# Fitting a nanobody to an anti-sigma factor antagonist

How can a binder cover a greasy patch while also satisfying the charges around it? That was the problem posed by an anti-sigma factor antagonist from Planctomycetota. Its mostly helical site placed hydrophobic I58, L62, V87, L90 and L93 near acidic E59, D63 and E66.

Target sequence: MKIETQQVGTVEVFKPIGTLVEDDATTFAQKLKRRLSSSSARVVLDLHEVPYVDSTAIEALLDAAEQMEQRTSRLRLVSVAPTVREVLELTGLSKRMQFFEQVQDAVRSFL

Starting nanobody: QVQLQESGGGLVQPGGSLRLSCAASGTGSRGIFMGWYRQAPGKERELVASILGNRLTNYAESVEGRFTISRDNVKNTLYLQMNSLKPEDTAMYYCRDILRGSWGQGTQVTVSS

Backbone model:
Amino acid sequence: MKIETQQVGTVEVFKPIGTLVEDDATTFAQKLKRRLSSSSARVVLDLHEVPYVDSTAIEALLDAAEQMEQRTSRLRLVSVAPTVREVLELTGLSKRMQFFEQVQDAVRSFL
Amino acid sequence: QVQLQESGGGLVQPGGSLRLSCAASGTGSRGIFMGWYRQAPGKERELVASILGNRLTNYAESVEGRFTISRDNVKNTLYLQMNSLKPEDTAMYYCRDILRGSWGQGTQVTVSS
């Protein structure tokens, strides 16, 4: 499982690469939880290179969304593929997240 | 291969209630992301309700407050409690394992006086 990270000012861009299924989804879940563990963390989740997610990945996103809601915030997602976006819509998770087409817009949302 | 079998449909008067069941069996029968869809004559199949595990439910605006989706993971059964039924709820109702893309054969719900 490859995950690229980039610091843009005070914001960390977290970019998993590839399908988030099985063991890769579990690794993604663990790493995302760690990045969000600080209440002051500013994280953008770039899903540009994620064409598919399984149930483990969806549960990780739900956990992240709930954690951000406890901080009166919402998880920021960038470049979500149509197939992944549809799953997020069908679960109702889309109502609990912010979607952006470009990383710079998501980063700006913290300002 | 997941097999889905709906039951509980029937004829009911406006204002009445029905409870639909969907039994899941076969390989991978423990679908985490399940839903109920419906298709009225001449219309496209539409999502009515979905459930992720036992944690997150989602409802079509037209049924919110009247329908309740739930599941029993021990019995591998998905439910749809339908209250305050209206004639416009008349449709064939389908159970779906959304991530696997599997569909049941459907159960007819008819709401008429």
């Amino acid at each position: 499982m490859k995950i690229e990270t980039q610091q843009v000012g005070t914001v960390e861009v977290f970019k998993p690469i590839g399908t988030l299924v099985e063991d890769d989804a579990t690794t993604f879940a663990q790493k995302l939880k760690r990045r969000l563990s600080s209440s002051s963390a500013r994280v953008v989740l770039d899903l540009h290179e994620v064409p598919y997610v399984d149930s483990t990945a969806i549960e990780a996103l739900l956990d992240a969304a709930e954690q951000m809601e406890q901080r009166t915030s919402r998880l920021r997602l960038v470049s979500v593929a149509p197939t992944v976006r549809e799953v997020l819509e069908l679960t109702g998770l889309s109502k609990r997240m912010q979607f952006f087409e470009q990383v710079q817009d998501a980063v700006r949302s913290f300002l | 291969q997941v097999q889905l079998q709906e039951s509980g449909g029937g004829l009911v008067q406006p204002g009445g209630s029905l409870r639909l069941s969907c039994a899941a069996s076969g390989t991978g029968s423990r679908g985490i992301f399940m839903g109920w869809y419906r298709q009225a004559p001449g219309k496209e199949r539409e999502l009515v309700a979905s459930i992720l595990g036992n944690r997150l439910t989602n409802y079509a605006e037209s049924v919110e407050g009247r329908f309740t989706i739930s599941r029993d993971n021990v019995k591998n059964t998905l439910y749809l409690q339908m209250n305050s039924l209206k004639p416009e709820d008349t449709a064939m109702y389908y159970c779906r394992d959304i991530l696997r893309g599997s569909w049941g054969q459907g159960t007819q719900v008819t709401v008429s006086s």

All structures and outcomes here were computed, and none was measured at the bench. Residues are numbered sequentially along each chain, without an antibody numbering scheme. Every replacement was made in the binder, on the current lead, which at first was the starting nanobody.

## Trial 1: S50L and R55N

Together, S50L and R55N in CDR2 were predicted to be severely damaging. Binder S50 had hydrogen-bonded to the backbone of target L90, while binder R55 lay against target L62 and formed salt bridges with D63 and E66. The variant had no reliable pose, but leucine lacks serine's hydroxyl and asparagine lacks arginine's charge, so either loss could have mattered.

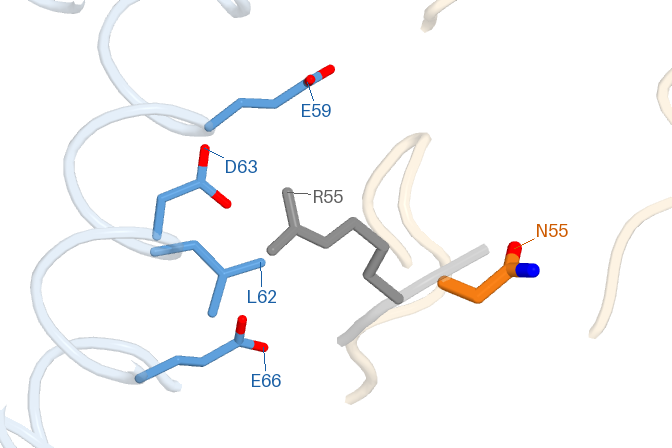
R55N, overlaid on the earlier pose near target E59, L62, D63 and E66, with the old side chain gray, the new one orange and target residues blue. These views use one predicted model apiece and draw its polar contacts as dashes; the text goes by what most predictions agree on, which may be fewer bonds.

## Trial 2: F33L and L52M

F33L in CDR1 with L52M in CDR2 was predicted to be tolerated, leaving the lead unchanged. Binder L33 kept phenylalanine's contact with target T91 but lost L90. Binder M52 retained target I58 and added E59, while binder L56 and L99 lost target L93 and I58, respectively. Gains and losses may have cancelled.

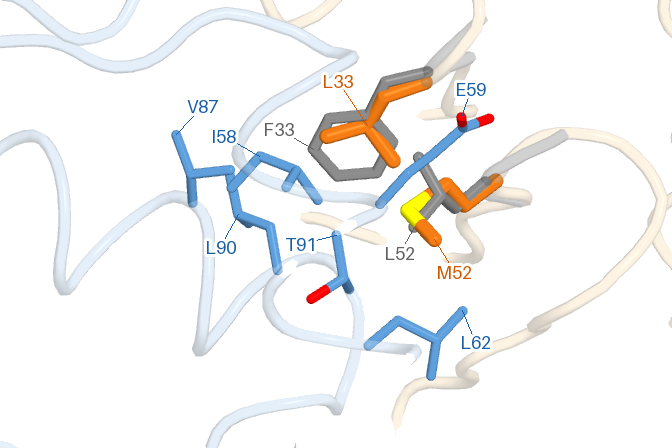
L52M and F33L with target I58, E59, L62, V87, L90 and T91.

## Trial 3: I32A and L52Y

The model made the I32A and L52Y variant less likely to bind. Binder I32, in CDR1, had rested on target S55, and binder L52 on target I58. Alanine offered less surface, and tyrosine brought a hydroxyl toward a hydrophobic residue, but the pose was too uncertain to confirm either explanation.

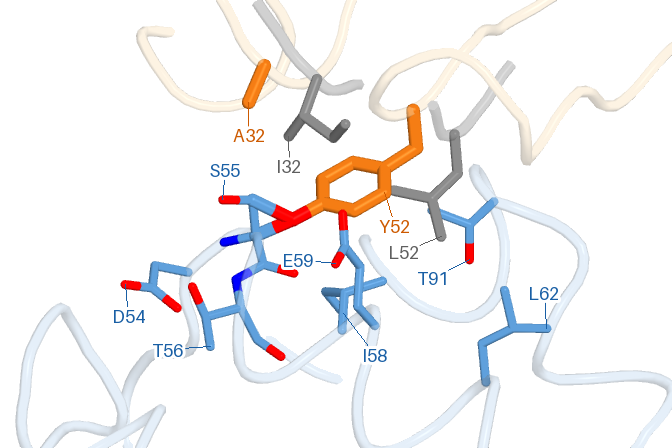
L52Y and I32A with target S55, I58, E59 and neighbours.

## Trial 4: S50L and L56F

Pairing S50L with L56F made binding far less likely, by the model, and no dependable pose emerged. Besides removing the serine hydroxyl, it enlarged binder L56, a CDR2 residue nestled against target L62, T91 and L93. A rigid ring may have fitted poorly there, although S50L alone could have accounted for the result.

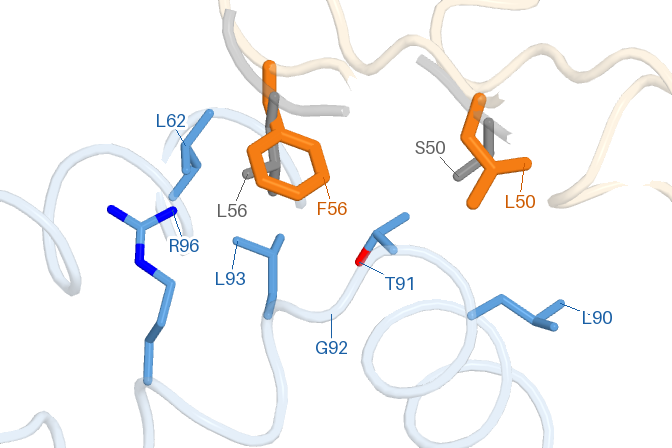
L56F and S50L with target L62, L90, T91, L93 and neighbours.

## Trial 5: F33Y and T57S

F33Y with T57S was predicted to be highly damaging. Binder F33 had covered target L90 and T91, whereas binder T57, in CDR2, only grazed T91. The new arrangement was unresolved, but a tyrosine hydroxyl could be costly if buried without a partner.

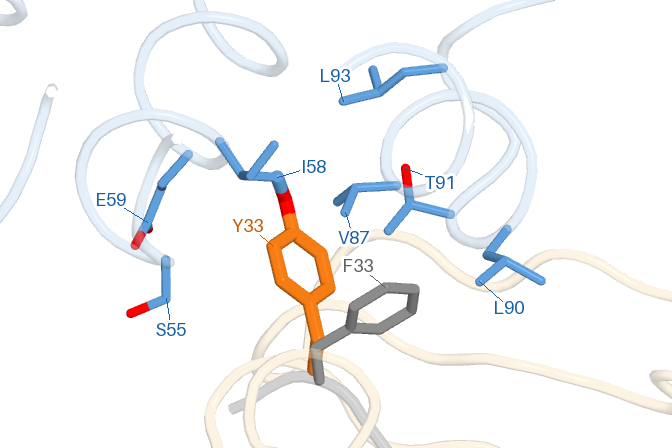
F33Y with target V87, L90, T91 and neighbours.

## Trial 6: F33H and T57H

With F33H and T57H, the nanobody was much less likely to bind, by the model. Polar rings replaced both the phenyl group on target L90 and T91 and the small threonine beside T91. Histidine's nitrogens may have suited this surface poorly, though the model could not place the complex with confidence.

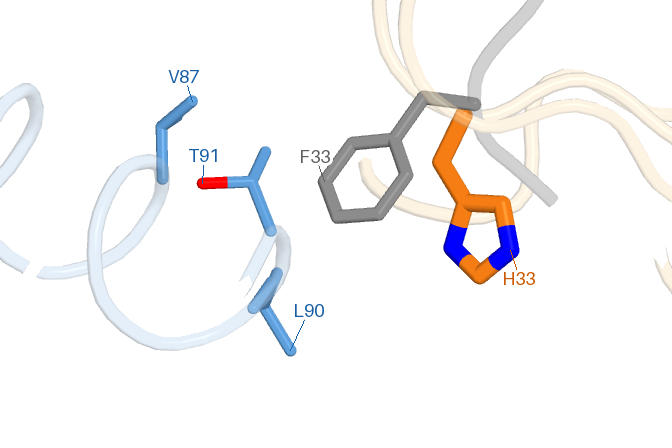
F33H with target V87, L90 and T91.

## Trial 7: F33L and R55K

The combination of F33L and R55K was predicted to be damaging and gave no trustworthy pose. Since F33L had been tolerated in trial 2, suspicion fell on the lysine. It kept the charge but lacked arginine's broad guanidinium group, which may have been needed to span target D63 and E66.

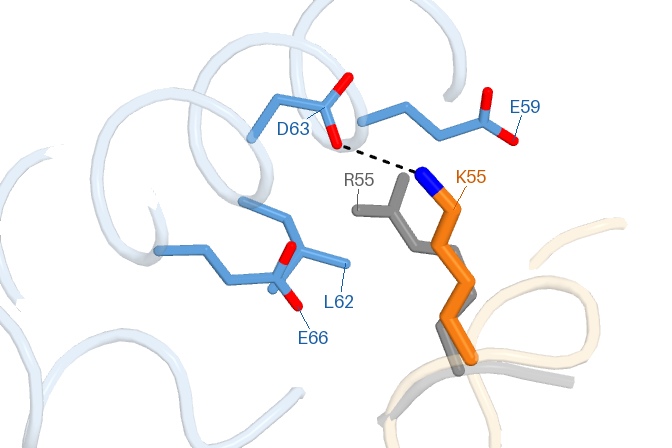
R55K with target E59, L62, D63 and E66.

## Trial 8: F33Y and L99Y

Heavy damage was predicted for F33Y with L99Y. Binder L99, in CDR3, had touched target S55, I58 and V87, near the patch covered by binder F33. The tyrosines may have crowded this largely nonpolar area, but no firm pose was available to show it.

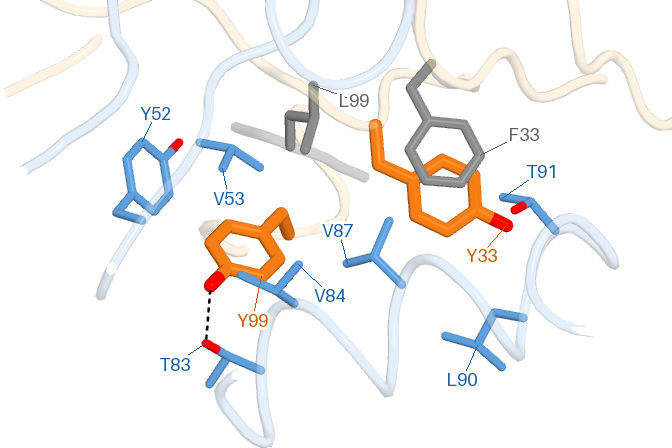
L99Y and F33Y with target V87, L90, T91 and neighbours.

## Trial 9: S29F and L52F

S29F with L52F was predicted to be advantageous, and the pair entered the lead. Where binder L52 had touched only target I58, F52 also reached S55, E59 and T91, although binder L99 lost target I58. Binder position 29, in CDR1, made no lasting contact before or after. The broader ring at 52 was therefore the likelier cause, though it was not tested alone.

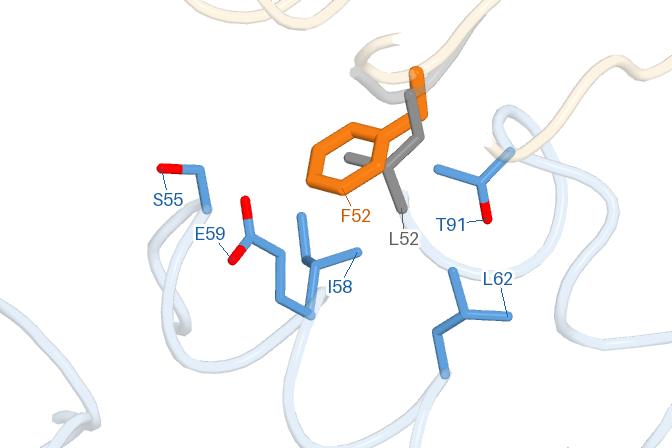
L52F with target S55, I58, E59, L62 and T91.

## Trial 10: F52Y and Y59W

Against this lead, F52Y with Y59W was far less likely to bind, by the model. Binder Y52 kept target S55, I58 and T91 but lost E59, and binder I32 came away from S55. Binder position 59, in CDR2, merely brushed target K95 either way. The added hydroxyl may have disturbed the ring's seating, in keeping with trial 3.

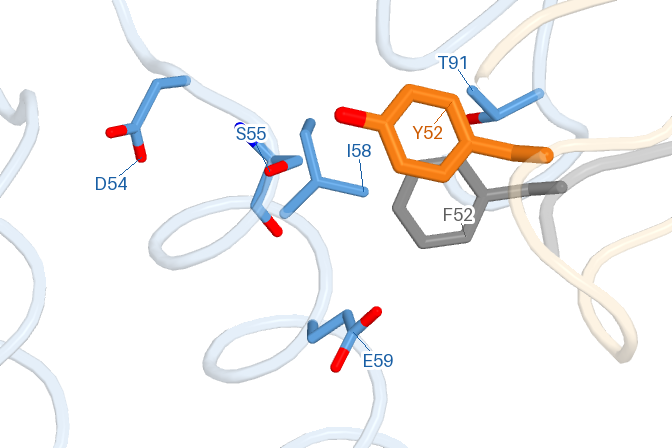
F52Y with target D54, S55, I58, E59 and T91.

## Trial 11: S50T and F52L

S50T and F52L together were predicted to be damaging. Binder T50 preserved the hydrogen bond to target L90 and added packing there, but binder N58 lost its bonds to the target's E89 backbone and K95. Binder L52 held target I58 and E59 while giving up S55 and T91. Either the extra methyl or the missing ring could have shifted CDR2.

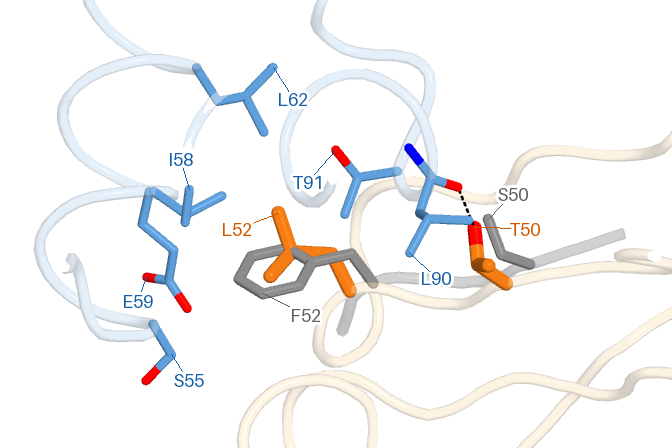
F52L and S50T with target S55, I58, E59, L62, L90 and T91.

## Trial 12: I32P and G53R

The I32P and G53R variant was more likely to bind, by the model, and became the current lead. Binder P32 still rested on target S55. In CDR2, where glycine had made no stable contact, binder R53 hydrogen-bonded to target S55 and both lay against E59 and formed a salt bridge with it. Binder R55 also gained a bridge to target E59. Better charge pairing plausibly helped, though proline's stiffness may have contributed.

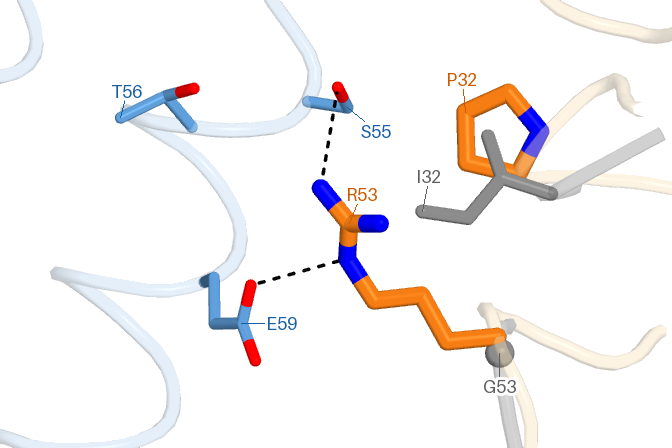
G53R and I32P with target S55, T56 and E59.

## Trial 13: R30H and F33L

R30H with F33L, both in CDR1, was predicted to be very damaging, leaving no credible pose. Binder R30 had no persistent target contact, and trimming binder F33 over target L90 and T91 had been tolerated before. The contacts did not explain this result.

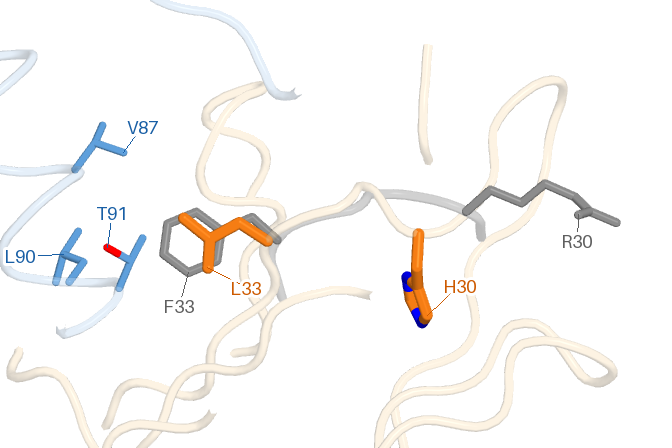
F33L and R30H with target V87, L90 and T91.

## Trial 14: F33Y and F52R

By the model, F33Y with F52R made binding much less likely. Binder F52 had been lying across target S55, I58 and E59, and binder F33 on target L90 and T91. The pose was uncertain, but a charge near I58 or a hydroxyl near L90 might have been hard to bury.

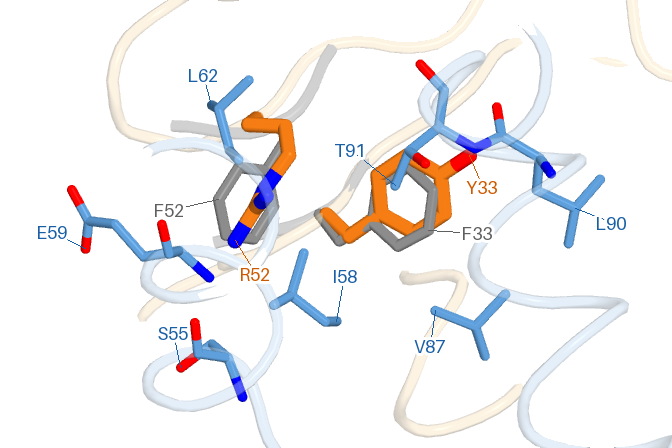
F52R and F33Y, overlaid on the earlier pose, with target I58, E59, L90, T91 and neighbours.

## Trial 15: F33S and R53K

F33S with R53K was predicted to be roughly neutral, and the lead stayed. Binder K53 kept the packing and salt bridge with target E59 but lost the hydrogen bond to S55. Binder S33 scarcely reached target T91, while binder I98 picked up target L90, perhaps compensating. Position 33 apparently needed no ring and could accept a small polar group.

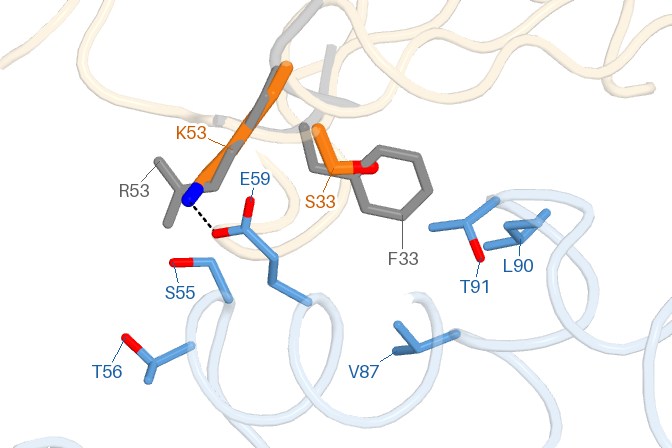
R53K and F33S with target S55, E59, L90, T91 and neighbours.

## Trial 16: R53Y and L56F

The prediction for R53Y with L56F was severe damage, with no settled pose. Tyrosine removed the charge facing target E59, and phenylalanine again replaced the leucine against target L62, T91 and L93. Both lost charge pairing and crowding were plausible causes.

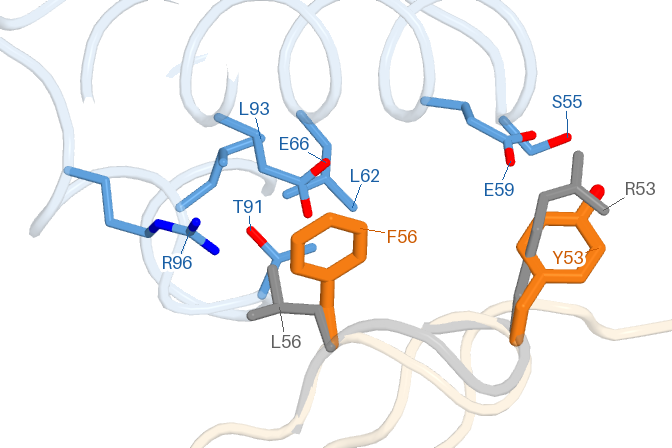
L56F and R53Y, overlaid on the earlier pose, with target S55, E59, L62, T91, L93 and neighbours.

## Trial 17: S50D and R55Y

S50D with R55Y left the nanobody far less likely to bind, by the model. Aspartate put a negative charge where serine had bonded to the target's L90 backbone, and tyrosine could not reproduce arginine's salt bridges to target E59, D63 and E66. The complex was not reliably placed, but both replacements probably worked against the local electrostatics.

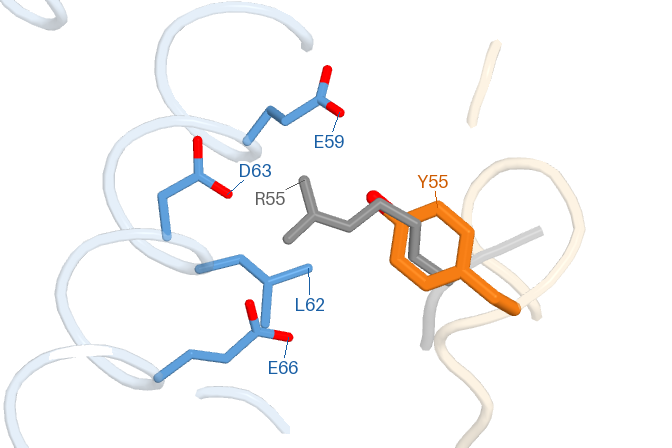
R55Y, overlaid on the earlier pose, with target E59, L62, D63 and E66.

## Trial 18: F33L and T57A

F33L with T57A was predicted to be advantageous, and both were carried forward. Binder L33 kept target T91 and released L90, binder A57 gave up threonine's faint contact with T91, and binder F52 gained target L62. Smaller side chains may have let CDR2 settle differently. Given its mixed history, F33L could not take the credit alone.

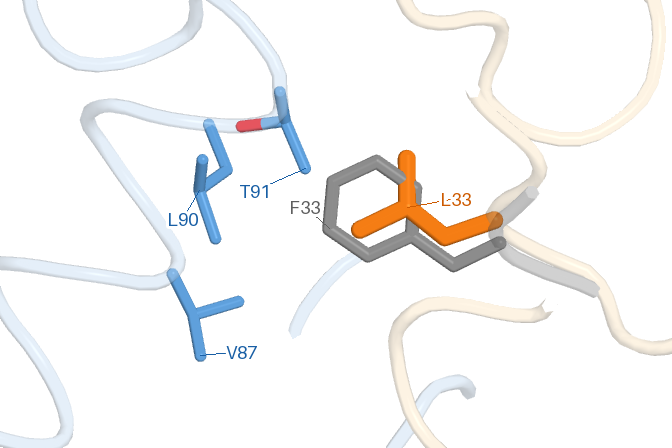
F33L with target V87, L90 and T91.

## What the predictions favored

The best design carried S29F, I32P, F33L, L52F, G53R and T57A. It had a confidently modelled interface and was far more likely to bind than the starting nanobody, by the model.

Final sequence: QVQLQESGGGLVQPGGSLRLSCAASGTGFRGPLMGWYRQAPGKERELVASIFRNRLANYAESVEGRFTISRDNVKNTLYLQMNSLKPEDTAMYYCRDILRGSWGQGTQVTVSS

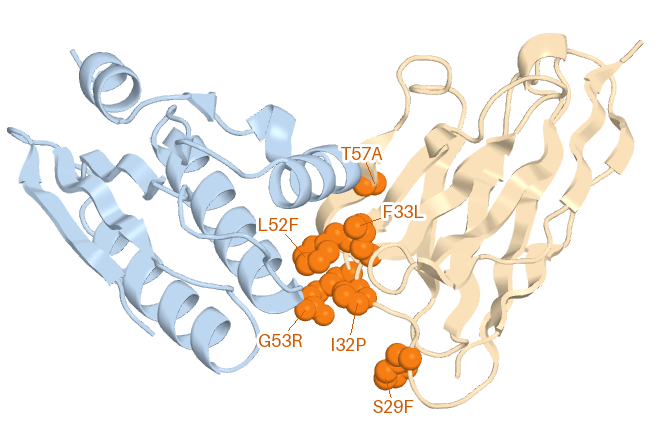
The final complex, with the target pale blue, the binder pale orange and side chains differing from the start as orange spheres.

CDR2 carried most of the interface. The predictions favored phenylalanine at binder position 52, against target I58, E59 and L62, and leucine at 56, against target L62, T91 and L93. For the target's acids, they favored arginine at binder 55 and a positive charge at 53, where lysine also appeared acceptable. Binder S50 and N58 supplied small polar groups for the target backbone around E89 and L90, with N58 also bonding to target K95.

Compact nonpolar residues completed the interface: binder P32 on target S55, L33 on target T91, framework L47 on target L90 and L99 on target V87.

Because replacements came in pairs, the warnings remained inferences. The predictions argued against bulk or negative charge at binder 50, replacing arginine at 55, an aromatic ring at 56, tyrosine or arginine at 52, and polar rings at 33. Overall, they favored close-fitting hydrocarbon over the greasy patch, hydrogen bonds to the exposed backbone and positive charge along the acidic edge.